The target was a DUF7673 family protein from Microbulbifer, possibly just one domain of it. The site was a mostly helical surface with adjoining loops, and the binder was an antibody Fv.

Target sequence: MSSFSPIQSVDTLLTVANGYSGASAIAAQVLLSAWNSNDFTVPVAELALLDGDNDQHALNLITDKDPQNVIAHGEKKFRTLCVEWSHLETQRKGTV

Starting design: VH: EVQLVESGGGLVQPGGSLRLSCAASGFSFRSFAMHWVRQAPGKGLEWVASILRILSETSYADSVKGRFTISADTSKNTAYLQMNSLRAEDTAVYYCARQSPRGLQYWGQGTLVTVSS VL: DIQMTQSPSSLSASVGDRVTITCRASQSVDIRLAWYQQKPGKAPKLLIYSTSRLHSGVPSRFSGSRSGTDFTLTISSLQPEDFATYYCQQYEDFILTFGQGTKVEIK

Backbone model:
């Protein structure tokens, strides 16, 4: 049973995304896809590569039925994250 | 290899205008934030403006807001800084820099703008 | 806007000395603090990003740390080539802010 709030999950995943690992890139993709689905996606199978409670935090964010509070909470942080991870942009525009 | 080359600096009178260019090679402007940073003679570094093409977003320092406009032409892989209503305190070497994902790893050599009667 | 207060404005030290430069952010910048070295007539060079991560090619005598909103650049054993001006810079938001700079003189 998860007791994580969506805001706790955003903050946890933001900390993971501060790193330099494959898990950091996946956490960034989850956050950015929730914030800007036009430009970012994450393959579902990649969620299985998250360790500990981080896969549960990703699912908690993905299944949030009313994301407006989460988006407002993280707005500046998502923008900052986008600057750092913009090279992960989905190339659906122009190449797929 | 990543390269940034600034151009367009020169001498201009107060109230005049000037457009700086930053030509980039080795990467796409769409995927990275680009910044203009200036340094007045004998002074420290001052951030001026930024552009992130993926979000179609720009940001400006308060000291230049309303007078300067940053833009980019992705087909030419070039960023621009349009500087209007220039003042003596805008005299500086202007650098362009790429945020590489974290920190400003790549800098041009700078172009001097002198605002003087 | 986030202000970065850097100190000292200048210092003199001997070769082999431990040198410490500090920056305080006016609000949280998380780990998004970089340090740059600039020599006269040259563009700045990135030394450290993400508070403590050395950029490629930077000697291990350079280190960075954080306590809350206070950030520190340390040179463990100053070398003659470390004569330069050092800047901290936050990049937490799409607004960048530099510290005022610290001039390090070798004496």
């Amino acid at each position: 049973m998860s007791s994580f709030s969506p805001i706790q999950s955003v903050d946890t995943l933001l900390t993971v995304a501060n790193g330099y690992s494959g898990a950091s890139a996946i956490a960034a993709q989850v956050l950015l896809s929730a914030w800007n689905s036009n430009d970012f996606t994450v393959p579902v199978a990649e969620l299985a590569l998250l360790d500990g409670d981080n896969d549960q935090h990703a699912l908690n964010l993905i299944t949030d039925k009313d994301p407006q509070n989460v988006i407002a909470h993280g707005e500046k942080k998502f923008r900052t994250l986008c600057v750092e991870w913009s090279h992960l942009e989905t190339q659906r525009k122009g190449t797929v | 290899e990543v390269q940034l080359v600034e151009s367009g600096g020169g001498l201009v009178q107060p109230g005049g205008s000037l457009r700086l260019s930053c030509a980039a090679s080795g990467f796409s402007f769409r995927s990275f934030a680009m910044h203009w940073v200036r340094q007045a003679p004998g002074k420290g570094l001052e951030w001026v403006a930024s552009i992130l093409r993926i979000l179609s977003e720009t940001s400006y320092a308060d000291s230049v807001k309303g007078r300067f406009t940053i833009s980019a032409d992705t087909s030419k892989n070039t960023a621009y800084l349009q500087m209007n209503s220039l003042r003596a305190e805008d005299t500086a070497v202007y650098y362009c820099a790429r945020q590489s994902p974290r920190g400003l790893q790549y800098w041009g050599q700078g172009t001097l703008v002198t605002v003087s009667s | 806007d986030i202000q970065m207060t850097q100190s000292p404005s200048s210092l003199s030290a001997s070769v082999g000395d431990r040198v410490t430069i500090t920056c305080r952010a006016s609000q949280s910048v998380d780990i998004r603090l970089a340090w740059y070295q600039q020599k006269p007539g040259k563009a700045p060079k990135l030394l450290i990003y993400s508070t403590s991560r050395l950029h490629s090619g930077v000697p291990s005598r350079f280190s960075g740390s954080r306590s809350g909103t206070d950030f520190t650049l340390t040179i463990s054993s100053l070398q003659p080539e470390d004569f330069a001006t050092y800047y901290c810079q936050q990049y937490e938001d799409f607004i960048l802010t530099f510290g005022q700079g610290t001039k390090v003189e070798i004496k």

Every structure and binding change here came from a computer model's assessment of each variant, not from measurement. Binder residues are marked VH or VL and numbered sequentially along each chain; unmarked residues belong to the target. Each step was built on the best design so far, called the parent.

Step 1 swapped VH Pro101 to Lys in CDR-H3 and was predicted to boost binding. The proline had rested against Glu84 and His87. The lysine formed a salt bridge with Glu84, hydrogen-bonded to the backbone of Ala17, Asn18 and Gly19, and lay along Tyr20 and Trp85. Its length and charged tip probably suited this cluster of oxygen atoms. The swap was kept.

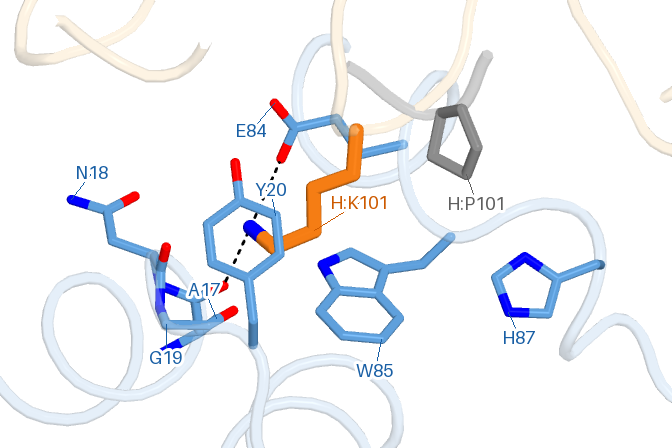
VH Pro101 to Lys near Tyr20 and Glu84, with the old side chain gray, the new one orange and target residues blue. Here and below, any dashes link polar atoms that lie close in one sampled model; the text counts only contacts that most of the models share.

Step 2 combined VH Ser31 to Gly, VH Ile54 to Glu, VL Arg53 to Ile and VL Asp93 to Glu, and scored below the parent. VH Glu54 gave up packing against Phe40 and its neighbors and put a negative charge near Glu89, a plausible source of repulsion. VH Gly31 lost His87, VL Ile53 hardly reached Tyr20, and VL Glu93 lacked the earlier salt bridge to Lys76.

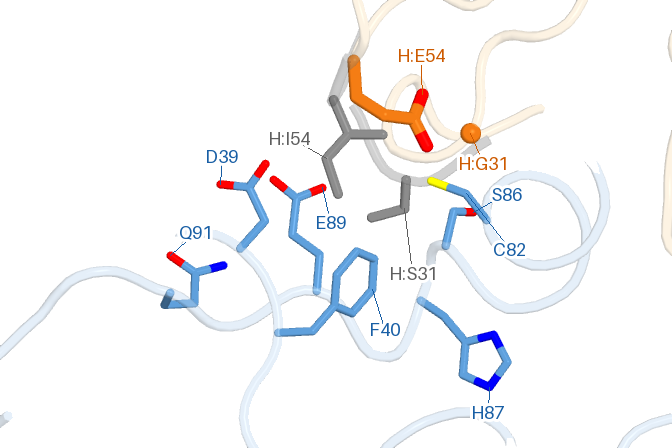
VH Ile54 to Glu and VH Ser31 to Gly near Phe40, His87 and Glu89.

In step 3, VH Ser31 to Thr, VL Asp30 to Trp, VL Ile31 to Ser and VL Arg53 to Val were together expected to hurt. The threonine kept a backbone hydrogen bond to Ser86 but lost His87. The VL swaps removed bonds to Asn18 and Lys77 and packing on Tyr20, which new contacts at Val83 and Arg79 apparently did not offset.

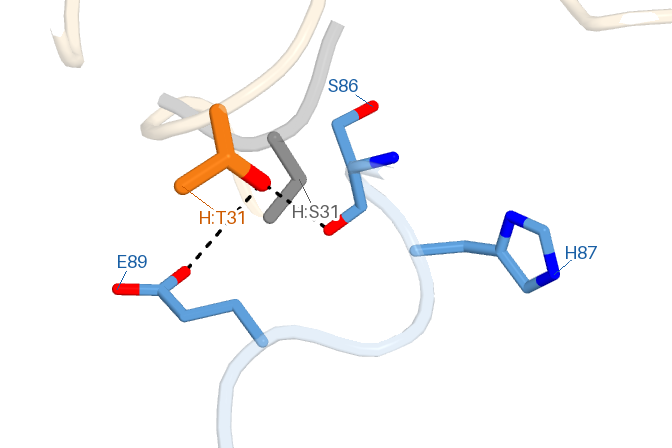
VH Ser31 to Thr near Ser86 and His87, with the old binder laid onto the new pose.

Step 4 made VH Ser31 to Asn, VL Glu92 to Asp and VL Phe94 to Lys, and computed binding went up. In CDR-H1, the asparagine added hydrogen bonds to Glu89 and the Ser86 backbone while staying against His87. The two new CDR-L3 residues only grazed the target, and salt bridges to Lys77 disappeared. The amide's bonds offered a plausible explanation, though no swap was tested alone. All three were carried forward.

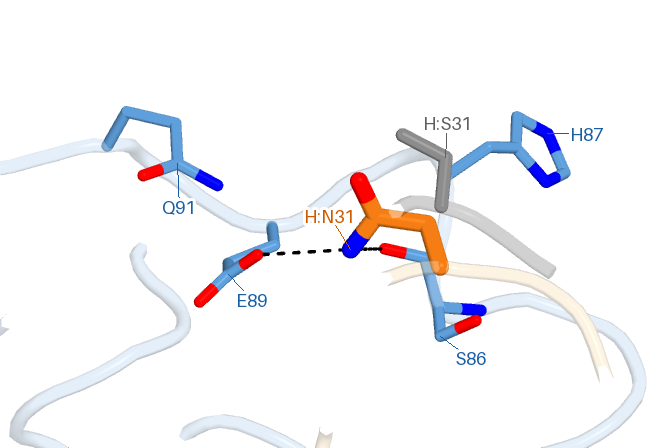
VH Ser31 to Asn near Ser86, His87 and Glu89.

Step 5 tried VH Asn31 to Arg, VH Lys101 to Tyr and VL Arg53 to Asn, and scored far below the parent. No reliable complex was predicted, so the new contacts were unknown. Tyrosine could not have reproduced the lysine's salt bridge to Glu84, but the other swaps also replaced residues touching Ser86 and Tyr20.

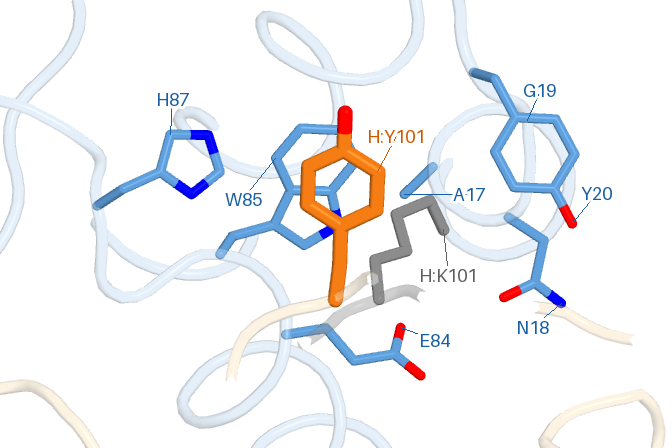
VH Lys101 to Tyr near Tyr20, Glu84 and Trp85.

Step 6 brought VH Arg30 to His, VH Ile54 to His, VH Gln99 to Trp and VL Ser50 to Leu, a set predicted to be very harmful. The old residues had contacted Glu89, Phe40, Val83 and Tyr20, respectively. The model could not place this variant with confidence, leaving lost charge or crowding as guesses.

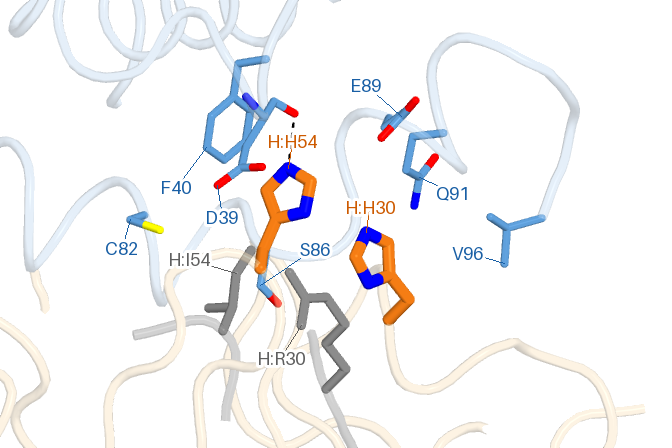
VH Ile54 to His and VH Arg30 to His near Phe40 and Glu89.

Step 7 paired VH Ile54 to Phe with VL His55 to Gln and was expected to help. The ring in CDR-H2 retained Phe40, Cys82 and Ser86, left Glu89 and reached Trp35, suggesting a good fit to this largely nonpolar patch. VL position 55 had no stable contact before or after. Both swaps entered the parent.

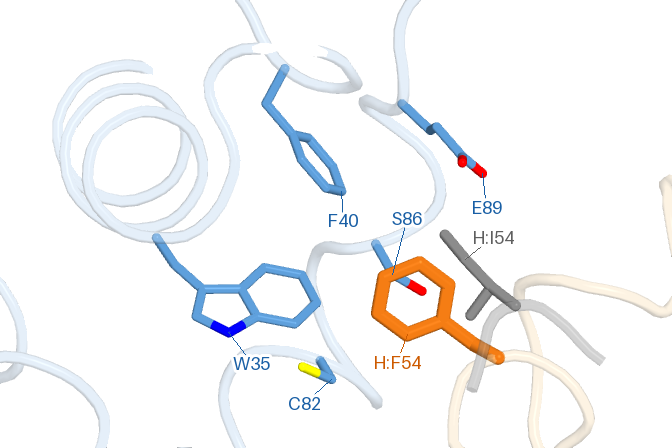
VH Ile54 to Phe near Trp35, Phe40 and Cys82.

With VH Lys101 to Tyr, VH Arg102 to Tyr and VL Arg53 to Val in step 8, computed binding went down sharply. There was no trustworthy model of the complex. The two arginines had touched only Tyr20 in the parent, so losing the lysine's much richer network was the likeliest cause.

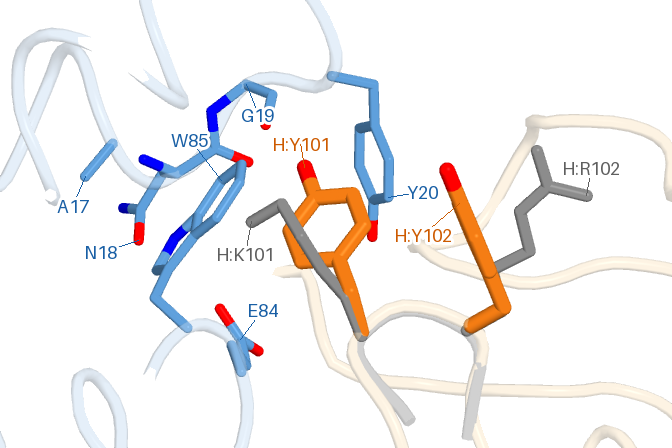
VH Lys101 to Tyr and VH Arg102 to Tyr near Tyr20 and Glu84, with the variant laid onto the parent's pose.

Step 9, VH Leu52 to Phe alone, was predicted to be harmless but no real gain. The leucine had just brushed Val83, whereas the ring packed against both Cys82 and Val83. The contacts did not explain the tie, and the parent stayed.

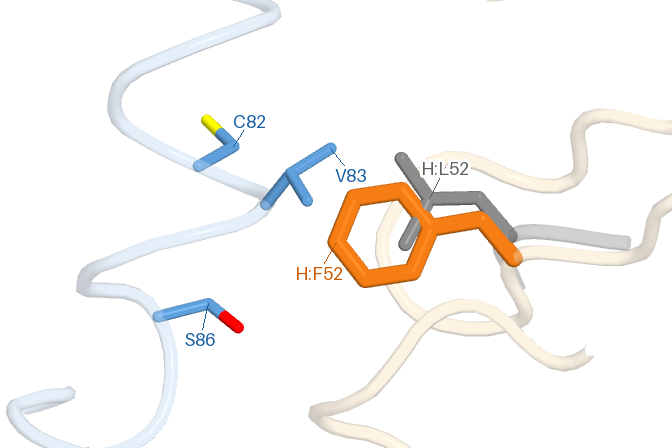
VH Leu52 to Phe near Cys82 and Val83.

Step 10 introduced VH Phe54 to Pro and VL Ile31 to Pro and was predicted to diminish binding greatly. VH Pro54 kept Trp35 and Cys82 but lost Phe40 and Ser86, while CDR-H1 came away from His87. VL position 31 lost only a faint contact with Asn18. Proline restricts the backbone, so altered loop shapes may have compounded the lost packing.

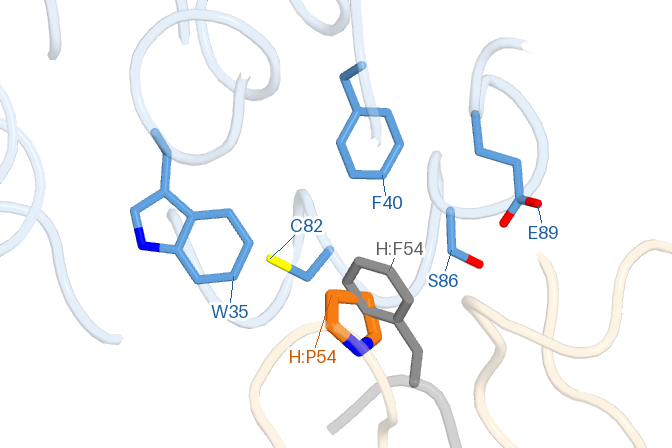
VH Phe54 to Pro near Trp35, Phe40 and Ser86.

Step 11, with VH Arg30 to Gly, VH Asn31 to Ile and VH Glu57 to Gln, was expected to hurt badly. The salt bridges from VH Arg30 to Glu89 and from VH Glu57 to Arg79 vanished. The isoleucine still touched Ser86 but made none of the asparagine's hydrogen bonds, so the combined polar losses probably explained the drop.

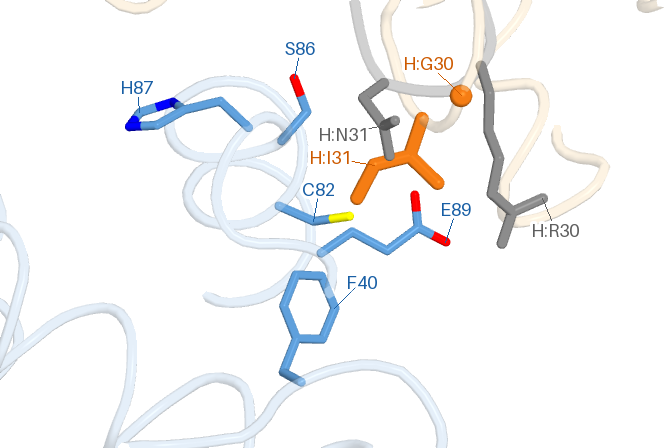
VH Asn31 to Ile and VH Arg30 to Gly near Ser86 and Glu89.

Step 12 combined VH Arg30 to Tyr, VH Glu57 to Gln and VH Lys101 to Tyr, and scored far below the parent. No dependable pose emerged. Each swap removed a charge that had paired with the target, at Glu89, Arg79 and Glu84 respectively, and any of them could have mattered.

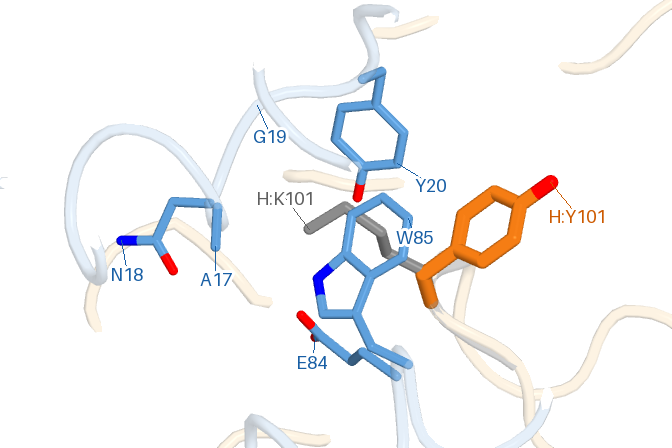
VH Lys101 to Tyr near Tyr20 and Glu84, with the variant laid onto the parent's pose.

In step 13, VH Phe32 to Tyr, VH Glu57 to Tyr and the framework swap VL Tyr49 to Glu were predicted to be strongly harmful as a group. VL Glu49 stayed against Tyr20 and even gained a hydrogen bond to it. However, VH Tyr57 lost the Arg79 salt bridge and CDR-H1 loosened around Ser86 and His87, which may have outweighed that gain.

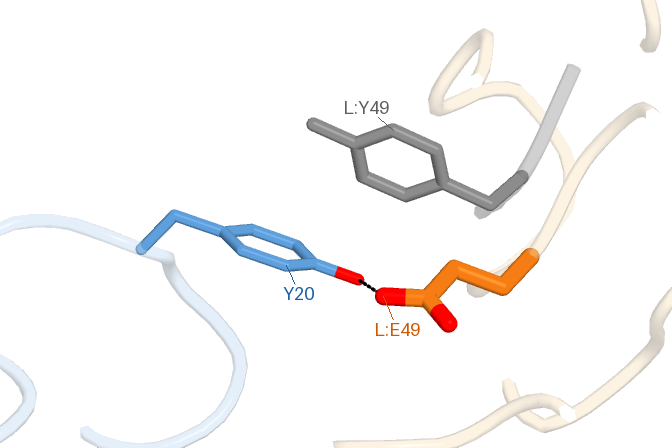
VL Tyr49 to Glu beside Tyr20.

Step 14 made VH Arg30 to Asn and VL Arg32 to His, and computed binding went down steeply. The histidine kept Thr80 but lost Asn18 and traded the Glu84 salt bridge for a hydrogen bond. VH positions 30 and 31 both lost their bonds to Glu89. Shorter, largely neutral side chains seemed poor substitutes for arginine opposite these acids.

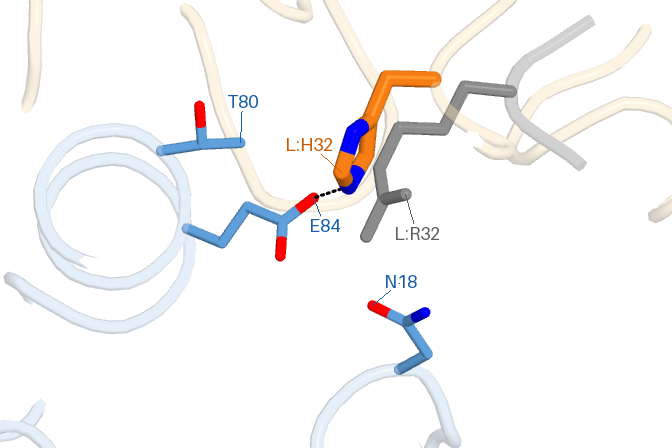
VL Arg32 to His near Asn18, Thr80 and Glu84.

Step 15 paired VH Phe32 to Leu with VH Phe54 to Tyr and was predicted to diminish binding. The leucine no longer reached His87. The tyrosine hydrogen-bonded to Asp39 but left Trp35 and Ser86, perhaps because its hydroxyl drew the ring toward polar neighbors. Either swap could have been responsible.

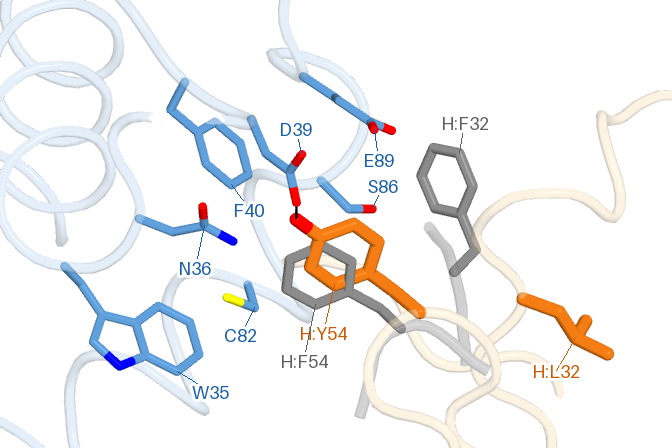
VH Phe54 to Tyr and VH Phe32 to Leu, shown with Trp35, Asp39 and Phe40.

Step 16 combined VH Ser28 to Thr, VH Phe32 to Tyr, VH Leu52 to Phe and VL Ile31 to Asn, and scored above the parent. VH Tyr32 maintained the His87 contact and VH Phe52 packed against Cys82 and Val83, while the other two made no lasting contact. Since VH Phe52 alone had been neutral, the contacts did not fully explain the gain. All four swaps were kept.

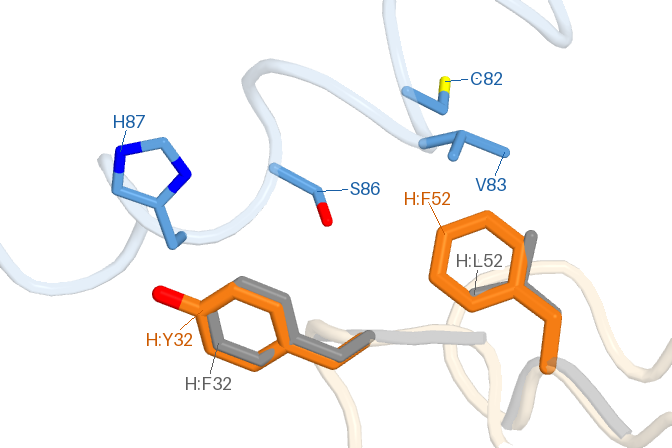
VH Leu52 to Phe and VH Phe32 to Tyr near Cys82, Val83 and His87.

The best design carried the swaps from steps 1, 4, 7 and 16. It scored far above the start, with a confidently predicted interface.

Final design: VH: EVQLVESGGGLVQPGGSLRLSCAASGFTFRNYAMHWVRQAPGKGLEWVASIFRFLSETSYADSVKGRFTISADTSKNTAYLQMNSLRAEDTAVYYCARQSKRGLQYWGQGTLVTVSS VL: DIQMTQSPSSLSASVGDRVTITCRASQSVDNRLAWYQQKPGKAPKLLIYSTSRLQSGVPSRFSGSRSGTDFTLTISSLQPEDFATYYCQQYDDKILTFGQGTKVEIK

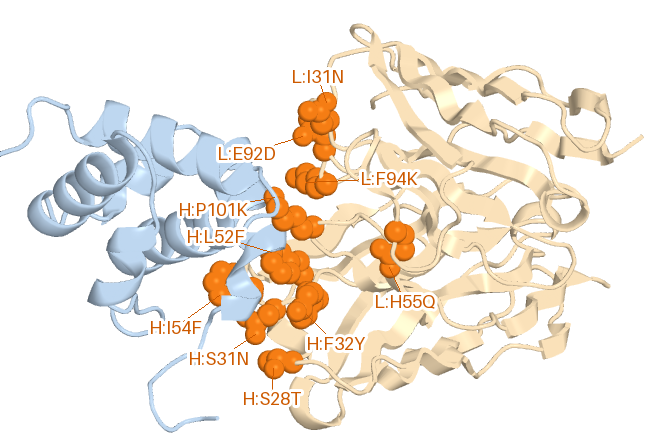
The final complex, with the target pale blue, the binder pale orange and side chains that differ from the start as orange spheres.

Overall, the predictions favored long positive side chains facing the target's acids: VH Lys101 and VL Arg32 at Glu84, and VH Arg30 at Glu89. The lysine, which also bonded to the backbone from Ala17 to Gly19, was the only improvement shown in isolation. The favored designs also kept an acid at VH 57 opposite Arg79 and, from step 4 on, a hydrogen-bonding amide at VH 31 beside Ser86 and Glu89.

For packing, the predictions favored Phe at VH 54 against Trp35, Phe40 and Cys82, and an aromatic ring at VH 32 against His87, with either Leu or Phe acceptable at VH 52. They disfavored variants that removed those key charges, put Glu, His, Pro or Tyr at VH 54, or replaced VL Arg53 beside Tyr20, although all of those warnings came from combined swaps.